Changing a minibinder against PilT, one candidate at a time

The target was the bacterial twitching motility protein PilT, possibly a single domain of it: MATYVITPEVALHLVRDGAATPAGHQLPAPTLLRSQLLSLLYGAVRRGELAERDAERALDAVRALRIRLLGDRVLQATAWRIAERLGLPDTLDAEYLALTRLQADALVTLDPALAAAAEGVVPTAPVEVLTGAHRPGGQGRA

The starting design was a 75-residue minibinder: QEPLSEEELRDLFRRYVRYYAEEEGLSKAFVDAMLAYLDENRARYLEEFGPLDEDEFDRKFRALFRAFARAQAAQ

The predicted pose of the binder on its target:
């Protein structure tokens, strides 16, 4: 059993593939994920890239994933310190890094910038650990 | 508001132990030892920490963390 922090785009990736949460894995995320997911889908609808009905279905599908939305004062403090250390313009990416550092085994992200920020801070794992595409050796960064 | 479950408390303790251990420069071995101790005493600490708000939780946890660290150093 492993614990993986996921991002909004990873959550959307999971529901596009129709994957059930793999047995024995926990999927925490910062409470921020809920707001970012909503904003991401709204933007896609505004740009004509997604029908409003499909955005509603995506939100419902992500809610059906058993994502634990977490937030507390030590996560806030850690996100602040990571953002300072990395020279980030805000704390948003750092919230994902902080939760990975304090709660999880690895971060799963599809964003190359966040993956680069994770180097030397937290382990990362490929999205395939979540979709059931199993390979010998298991997880990405061990 | 709602009382903490055992799972929620275990998760909070994991985050708090890792956070304060990093702040104090303590080892992974210290983290593992403290988490094992907290798990062995989970019923007691659920009763003690479960009803606390976040400020009270932090203050009580800091006291417990310092006591545990002193006991480990004395070993």
């Amino acid at each position: 059993m492993a614990t993986y922090v996921i991002t909004p785009e990873v959550a959307l990736h999971l529901v596009r593939d129709g994957a059930a949460t793999p047995a024995g894995h926990q999927l925490p995320a910062p409470t921020l994920l809920r707001s970012q997911l909503l904003s991401l889908l709204y933007g896609a609808v505004r740009r004509g890239e997604l029908a409003e009905r499909d955005a509603e279905r995506a939100l419902d599908a992500v809610r059906a994933l058993r994502i634990r939305l977490l937030g507390d004062r030590v996560l806030q403090a850690t996100a602040w310190r990571i953002a300072e250390r990395l020279g980030l313009p805000d704390t948003l990416d750092a919230e994902y890094l902080a939760l990975t550092r304090l709660q999880a085994d690895a971060l799963v992200t599809l964003d190359p910038a966040l993956a680069a920020a994770a180097e030397g801070v937290v382990p990362t794992a490929p999205v395939e650990v979540l979709t059931g595409a199993h390979r010998p050796g298991g997880q990405g960064r061990a | 508001q709602e009382p903490l479950s055992e799972e929620e408390l275990r998760d909070l303790f994991r985050r708090y132990v890792r956070y304060y251990a990093e702040e104090e420069g303590l080892s992974k071995a210290f983290v593992d030892a403290m988490l094992a101790y907290l798990d062995e005493n989970r019923a007691r600490y659920l009763e003690e920490f479960g009803p606390l708000d976040e400020d009270e939780f932090d203050r009580k946890f800091r006291a417990l963390f310092r006591a545990f660290a002193r006991a480990q150093a004395a070993q």

The target's site combined a hydrophobic patch (Leu70, Val74, Leu75, Ala77, Leu99, Leu102) with several arginines (Arg68, Arg73, Arg81, Arg85, Arg101) and the loop residues Asp72 and Gln103. The binder laid its first helix across this surface, while its third helix met the target's Arg73. All structures and outcomes here came from computation, not from laboratory measurement. Each candidate was made from the running best and compared with it, and every change was in the binder.

Candidate 1 changed glutamate 54 to aspartate and aspartate 58 to serine. Both old residues lay against the target's Arg73, Glu54 hydrogen bonding to its backbone and Asp58 forming a salt bridge. The candidate ranked lower. The shorter Asp54 hardly reached Arg73, and Ser58 kept contact without the charge pairing, so either loss may have mattered.

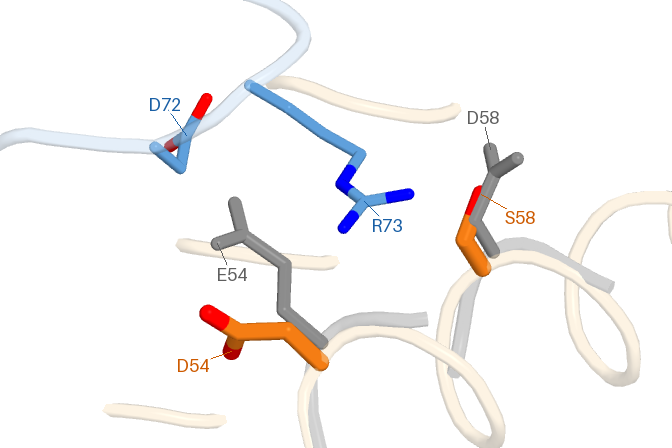
Glutamate 54 to aspartate and aspartate 58 to serine near the target's Asp72 and Arg73, with old side chains gray, new ones orange and target residues blue. Throughout, dashed lines are the polar contacts of just the one model drawn; the discussion ignores those that don't recur across predictions.

Candidate 2 changed glutamate 8 to tryptophan and glutamate 54 to asparagine. Glu8 only grazed the target's Arg68, while Glu54 held the backbone of Arg73. The calculation strongly disfavored the pair. Trp8 gained nothing, Asn54 lost the hydrogen bond, and the binder's Asp58 let go of Arg73 too. A loosened third helix was a plausible cause, though neither change was tested alone.

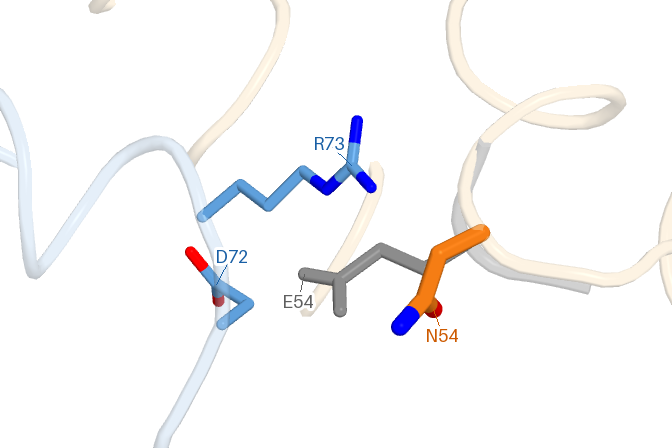
Glutamate 54 to asparagine, with the target's Asp72 and Arg73.

Candidate 3 changed arginine 15 to leucine. Arg15 had paired with the target's Asp72, hydrogen bonded to Gln103 and rested against Leu75 and Leu102. The predicted effect was strongly negative. Leu15 touched Val74 and Leu102 but could make neither polar interaction. Arginine probably suited this spot because its long stem covered hydrophobic residues while its charged tip reached polar ones.

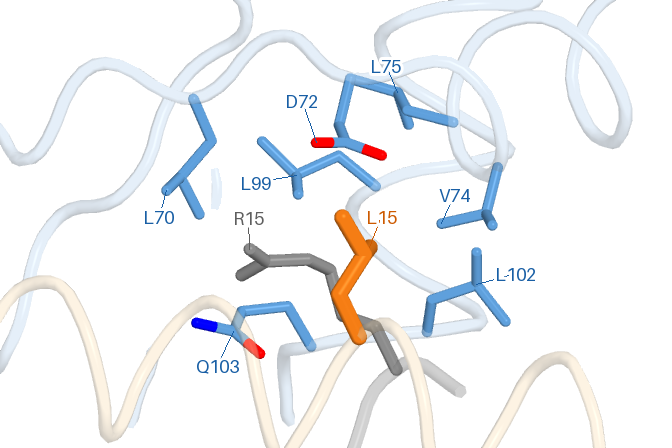
Arginine 15 to leucine, with target residues including Asp72, Val74, Leu75, Leu102 and Gln103.

Candidate 4 changed aspartate 11 to asparagine and arginine 14 to methionine. Both old residues hydrogen bonded to the target's Gln103, and Asp11 also formed a salt bridge with Arg68. This candidate ranked higher and became the running best, carrying both changes forward. Asn11 and Met14 simply rested against Gln103. Elsewhere, the binder's Glu8 took over the bridge to Arg68, Arg15 reached Leu70, and Glu54 met Asp72. The interface may have settled more snugly, but the credit could not be divided between the changes.

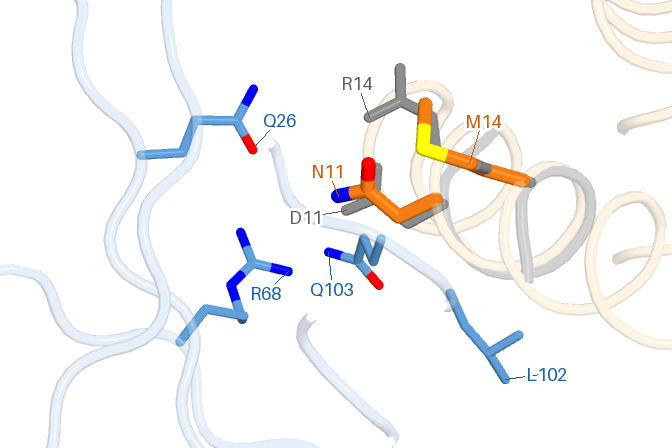
Aspartate 11 to asparagine and arginine 14 to methionine, with the target's Gln26, Arg68, Leu102 and Gln103.

Candidate 5 changed tyrosine 16 to arginine and tyrosine 19 to leucine. Both rings lay on the target's Val74, and Tyr19 also touched Ala77, Arg81 and Leu102. The pair was predicted to be highly deleterious. The model could not place the binder reliably, leaving no new contacts to interpret. Removing both rings probably stripped too much cover from the hydrophobic patch.

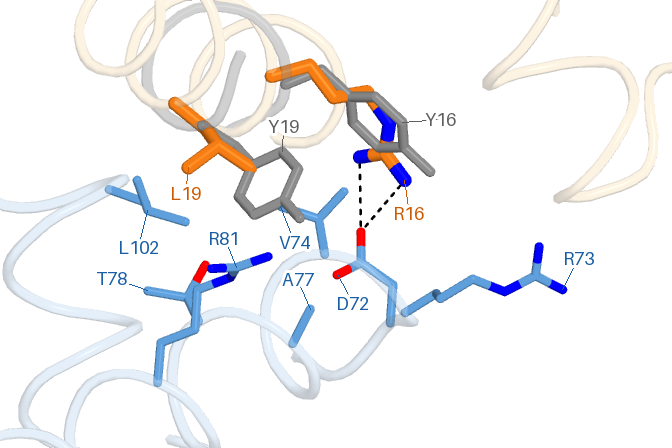
Tyrosine 16 to arginine and tyrosine 19 to leucine, with target residues including Val74, Ala77, Arg81 and Leu102.

Candidate 6 changed glutamate 54 to arginine. Glu54 sat against the target's Asp72 and Arg73 and hydrogen bonded to the latter's backbone. The candidate ranked far lower. Arg54 only brushed Gly71 and Asp72, and the binder's Glu8 lost its bridge to Arg68. Arginine cannot accept a hydrogen bond as glutamate does, and its charge was likely unwelcome beside Arg73.

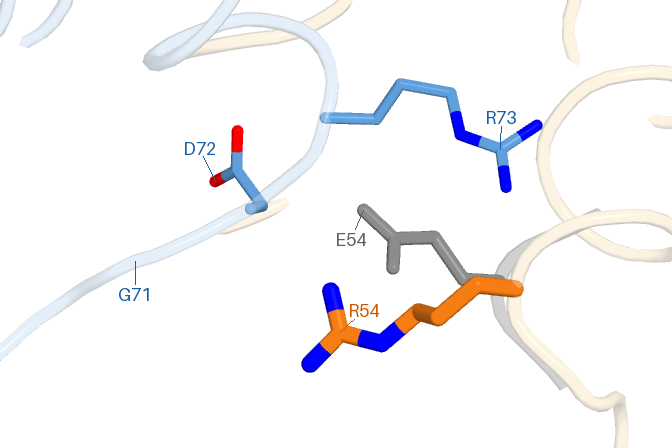
Glutamate 54 to arginine, with the target's Gly71, Asp72 and Arg73.

Candidate 7 changed arginine 18 to lysine and glutamate 54 to glutamine. The old residues hydrogen bonded to the target's backbone at Leu102 and Arg73, respectively. The calculation disfavored the combination. Gln54 preserved the glutamate's contacts, whereas Lys18 touched Leu102 without the hydrogen bond, and the binder's Glu8 parted from Arg68. Those losses, or the missing charge at position 54, could have been responsible.

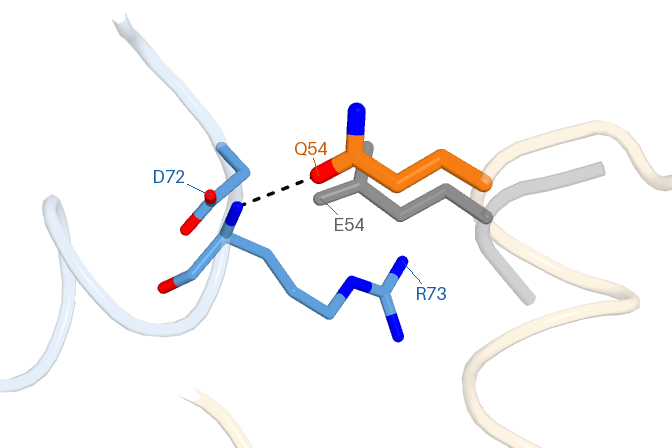
Glutamate 54 to glutamine, with the target's Asp72 and Arg73.

Candidate 8 changed tyrosine 16 to methionine and glutamate 54 to glutamine. Tyr16 covered the target's Val74, and Glu54 lay against Asp72 and Arg73. The predicted effect was negative. Met16 scarcely reached Val74, and Gln54 hydrogen bonded to Arg73 but left Asp72. The binder's Asp58 also stopped nestling against Arg73, suggesting a looser fit to which either change may have contributed.

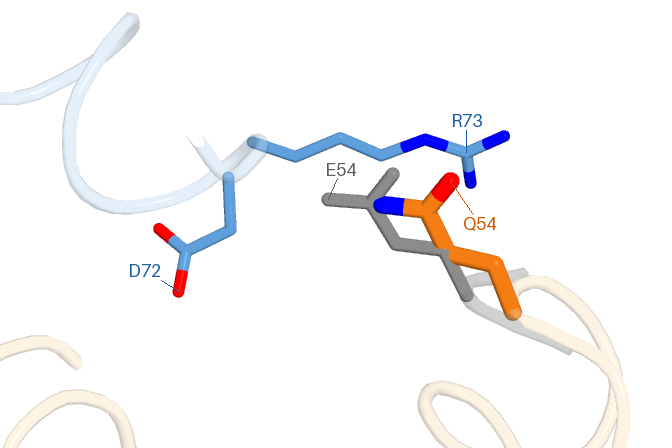
Glutamate 54 to glutamine beside the target's Asp72 and Arg73.

Candidate 9 changed arginine 15 to tyrosine and glutamate 54 to arginine. Arg15 linked the target's Asp72 and Gln103 across the hydrophobic patch, and Glu54 held the Arg73 backbone. The result ranked much lower. Tyr15 fitted broadly into the patch and hydrogen bonded to Asp72 and the Leu75 backbone, while Arg54 formed a salt bridge with Asp72. However, the binder's Asp55 and Asp58 both lost contacts with Arg73, and Tyr19 left Leu102. Since Arg54 had been costly alone, the tyrosine's own effect remained unclear.

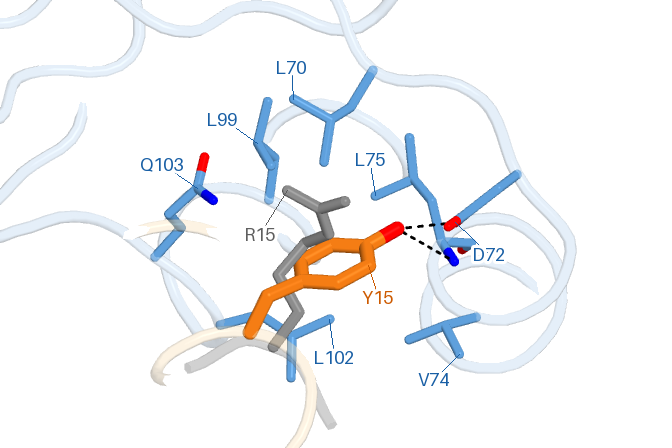
Arginine 15 to tyrosine, with target residues including Leu70, Asp72, Val74, Leu75, Leu99 and Leu102.

Candidate 10 changed arginine 18 to glutamine. Arg18 leaned on the target's Leu102 and hydrogen bonded to its backbone. This was predicted to be very deleterious. Gln18 kept the contact but not the bond, and the binder's Glu8 and Arg15 lost Arg68 and Leu70, respectively. As with lysine, the replacement apparently lacked the reach or geometry of arginine's guanidinium group.

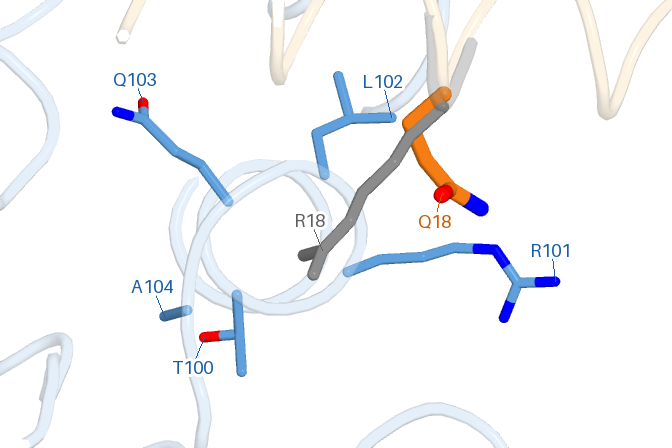
Arginine 18 to glutamine, with the target's Thr100 through Ala104.

Candidate 11 changed glutamate 22, the salt-bridge partner of the target's Arg101, to tyrosine. The candidate ranked lower. Tyr22 lay against Arg101 and Leu102, but the added surface apparently did not repay the lost charge pair. The binder's Glu8 also lost Arg68, and Glu54 left Asp72.

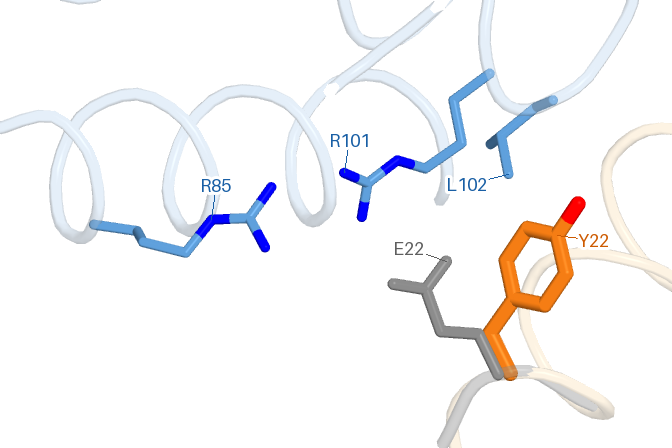
Glutamate 22 to tyrosine, with the target's Arg85, Arg101 and Leu102.

Candidate 12 changed glutamate 22 to arginine, at the same salt bridge with the target's Arg101. The calculation disfavored it. Arg22 still touched Arg101 but brought a positive charge close to both that residue and Arg85, probably turning attraction into repulsion.

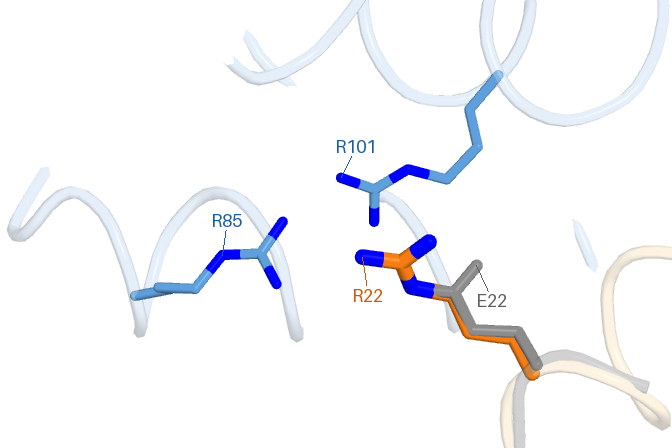
Glutamate 22 to arginine, with the target's Arg85 and Arg101.

Candidate 13 changed leucine 12 to arginine and methionine 14 to arginine. Leu12 only skimmed the target's Asp72, and Met14 rested on Gln103. The predicted effect was negative. Arg12 formed no salt bridge with Asp72, and Arg14 touched Gln103 much as methionine had. The contacts did not explain the drop, though extra positive charge may have suited this arginine-rich site poorly.

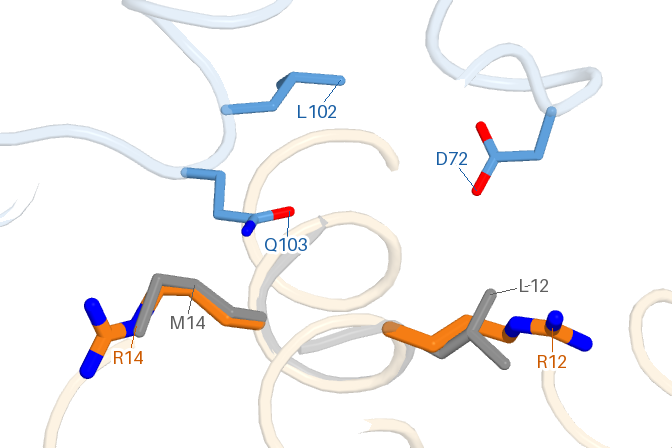
Leucine 12 to arginine and methionine 14 to arginine, with the target's Asp72, Leu102 and Gln103.

Candidate 14 changed glutamate 22 to arginine and aspartate 32 to glutamate. Glu22 paired with the target's Arg101, while Asp32, on the second helix, had no stable contact with the target. This candidate ranked lower. Glu32 made no lasting contact either, and Arg22 again sat near Arg85 and Arg101, making repulsion the likelier cause.

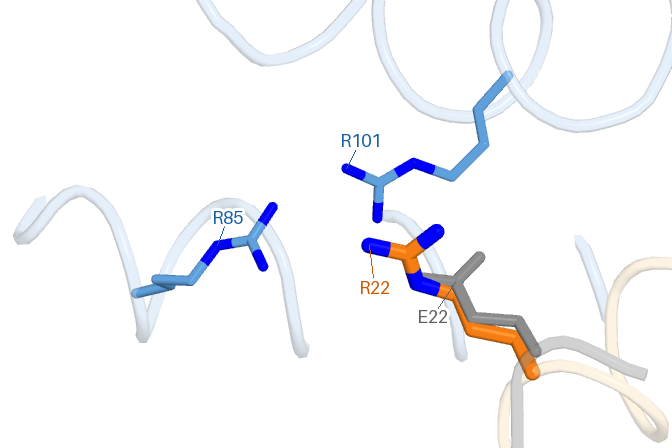
Glutamate 22 to arginine beside the target's Arg85 and Arg101.

Candidate 15 changed tyrosine 16, which lay on the target's Val74, to leucine. The calculation heavily disfavored the change. Leu16 still touched Val74, but the binder's Glu54 lost Asp72 and its hydrogen bond to the Arg73 backbone, and Asp58 fitted less closely against Arg73. The ring may therefore have helped position the third helix, something the methionine tried earlier also seemed to do less well.

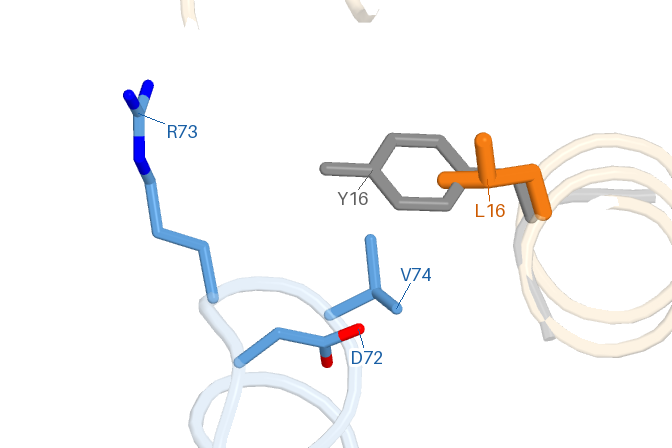
Tyrosine 16 to leucine, with the target's Asp72, Arg73 and Val74.

Candidate 16 changed glutamate 23, which formed a salt bridge with the target's Arg81, to isoleucine. The change was predicted to be beneficial and was carried into a new running best. Ile23 settled against Arg81. An arginine's stem offers a nonpolar surface, and covering it may have been worth more than a charge pair competing with water.

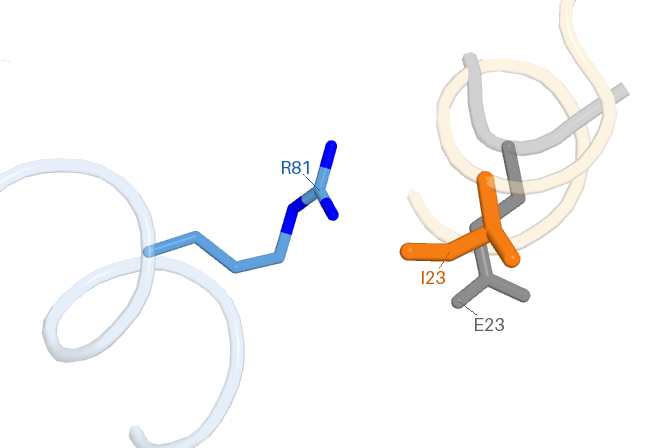
Glutamate 23 to isoleucine, with the target's Arg81.

Candidate 17 changed methionine 14, which rested on the target's Gln103, to alanine. It ranked lower. Ala14 no longer reached Gln103 and only grazed Leu102, suggesting that methionine's length had provided useful contact.

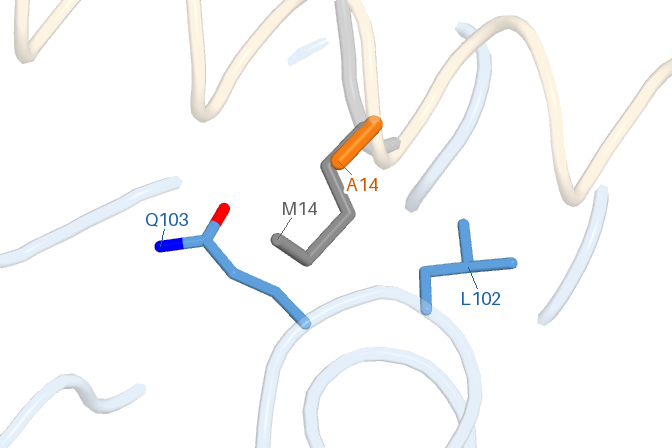
Methionine 14 to alanine, with the target's Leu102 and Gln103.

Candidate 18 changed glutamate 22 to lysine, where the glutamate had been paired with the target's Arg101. The predicted effect was severely negative, and no dependable binding arrangement emerged. Repulsion from the target's arginines was again plausible, although it did not explain why lysine's penalty was so large.

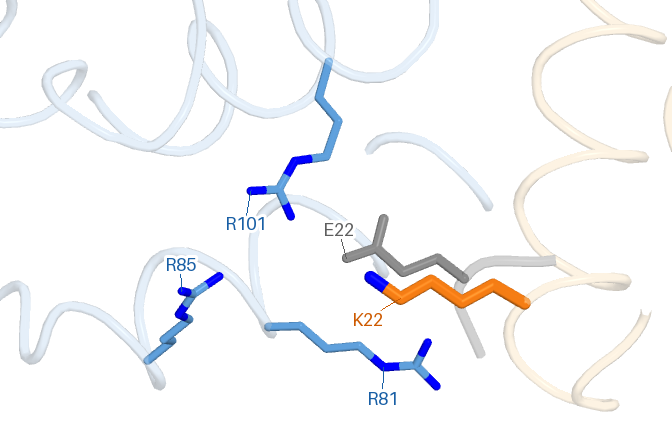
Glutamate 22 to lysine, with the target's Arg81, Arg85 and Arg101.

Candidate 19 changed leucine 12, in only marginal contact with the target's Asp72, to histidine. The calculation disfavored it. His12 had no persistent target contact, and the binder's Glu7 lost a hydrogen bond to the target's Gln26. Leucine may have supported the binder's own fold, but the contacts left the reason uncertain.

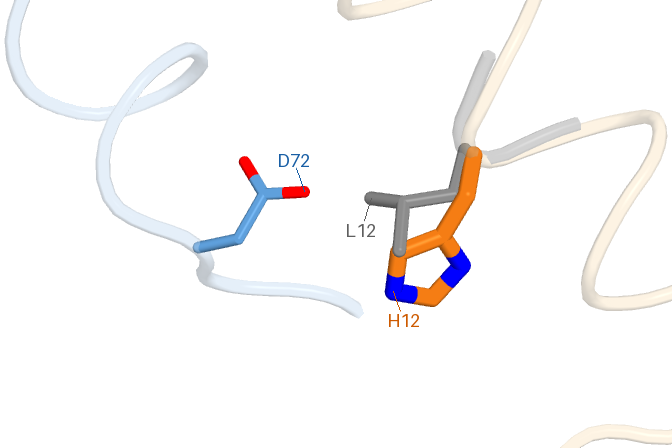
Leucine 12 to histidine, with the target's Asp72.

The overall best was candidate 16, which combined aspartate 11 to asparagine, arginine 14 to methionine and glutamate 23 to isoleucine. It ranked far higher than the starting design, with a confidently predicted interface: QEPLSEEELRNLFMRYVRYYAEIEGLSKAFVDAMLAYLDENRARYLEEFGPLDEDEFDRKFRALFRAFARAQAAQ

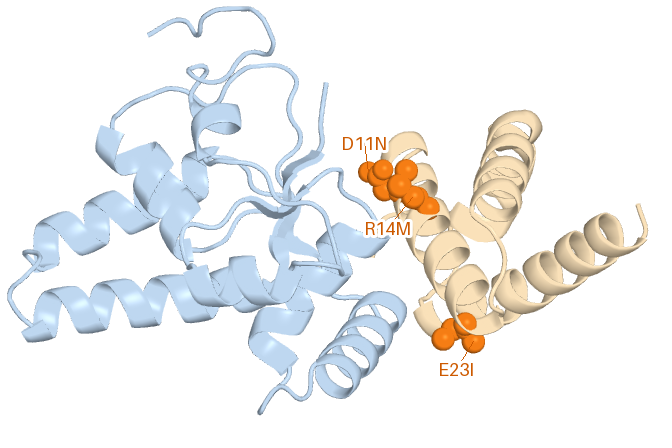
The final complex, with the target pale blue, the binder pale orange and the side chains that differ from the start as orange spheres.

For this target, the predictions favored a first helix that covered the hydrophobic patch and secured its polar edges. That meant tyrosines at binder positions 16 and 19 over the target's Val74, although Tyr19 was never changed alone. It also meant arginine at 15, reaching the target's Asp72 and Gln103, and arginine at 18, bonding to the Leu102 backbone. Methionine at 14 was preferred to alanine against Gln103, and asparagine at 11 was favored together with that methionine. Leucine was best left at 12.

Charge preferences depended on position. The calculation favored glutamate at binder position 22, facing the target's Arg101, but isoleucine at neighboring 23, against Arg81. On the third helix, the best design kept Glu54, Asp55 and Asp58 around the target's Arg73. The predictions argued against positive charge at 22 or 54, against replacing the ring at 16, and against shorter side chains at 15 or 18 that gave up their polar interactions.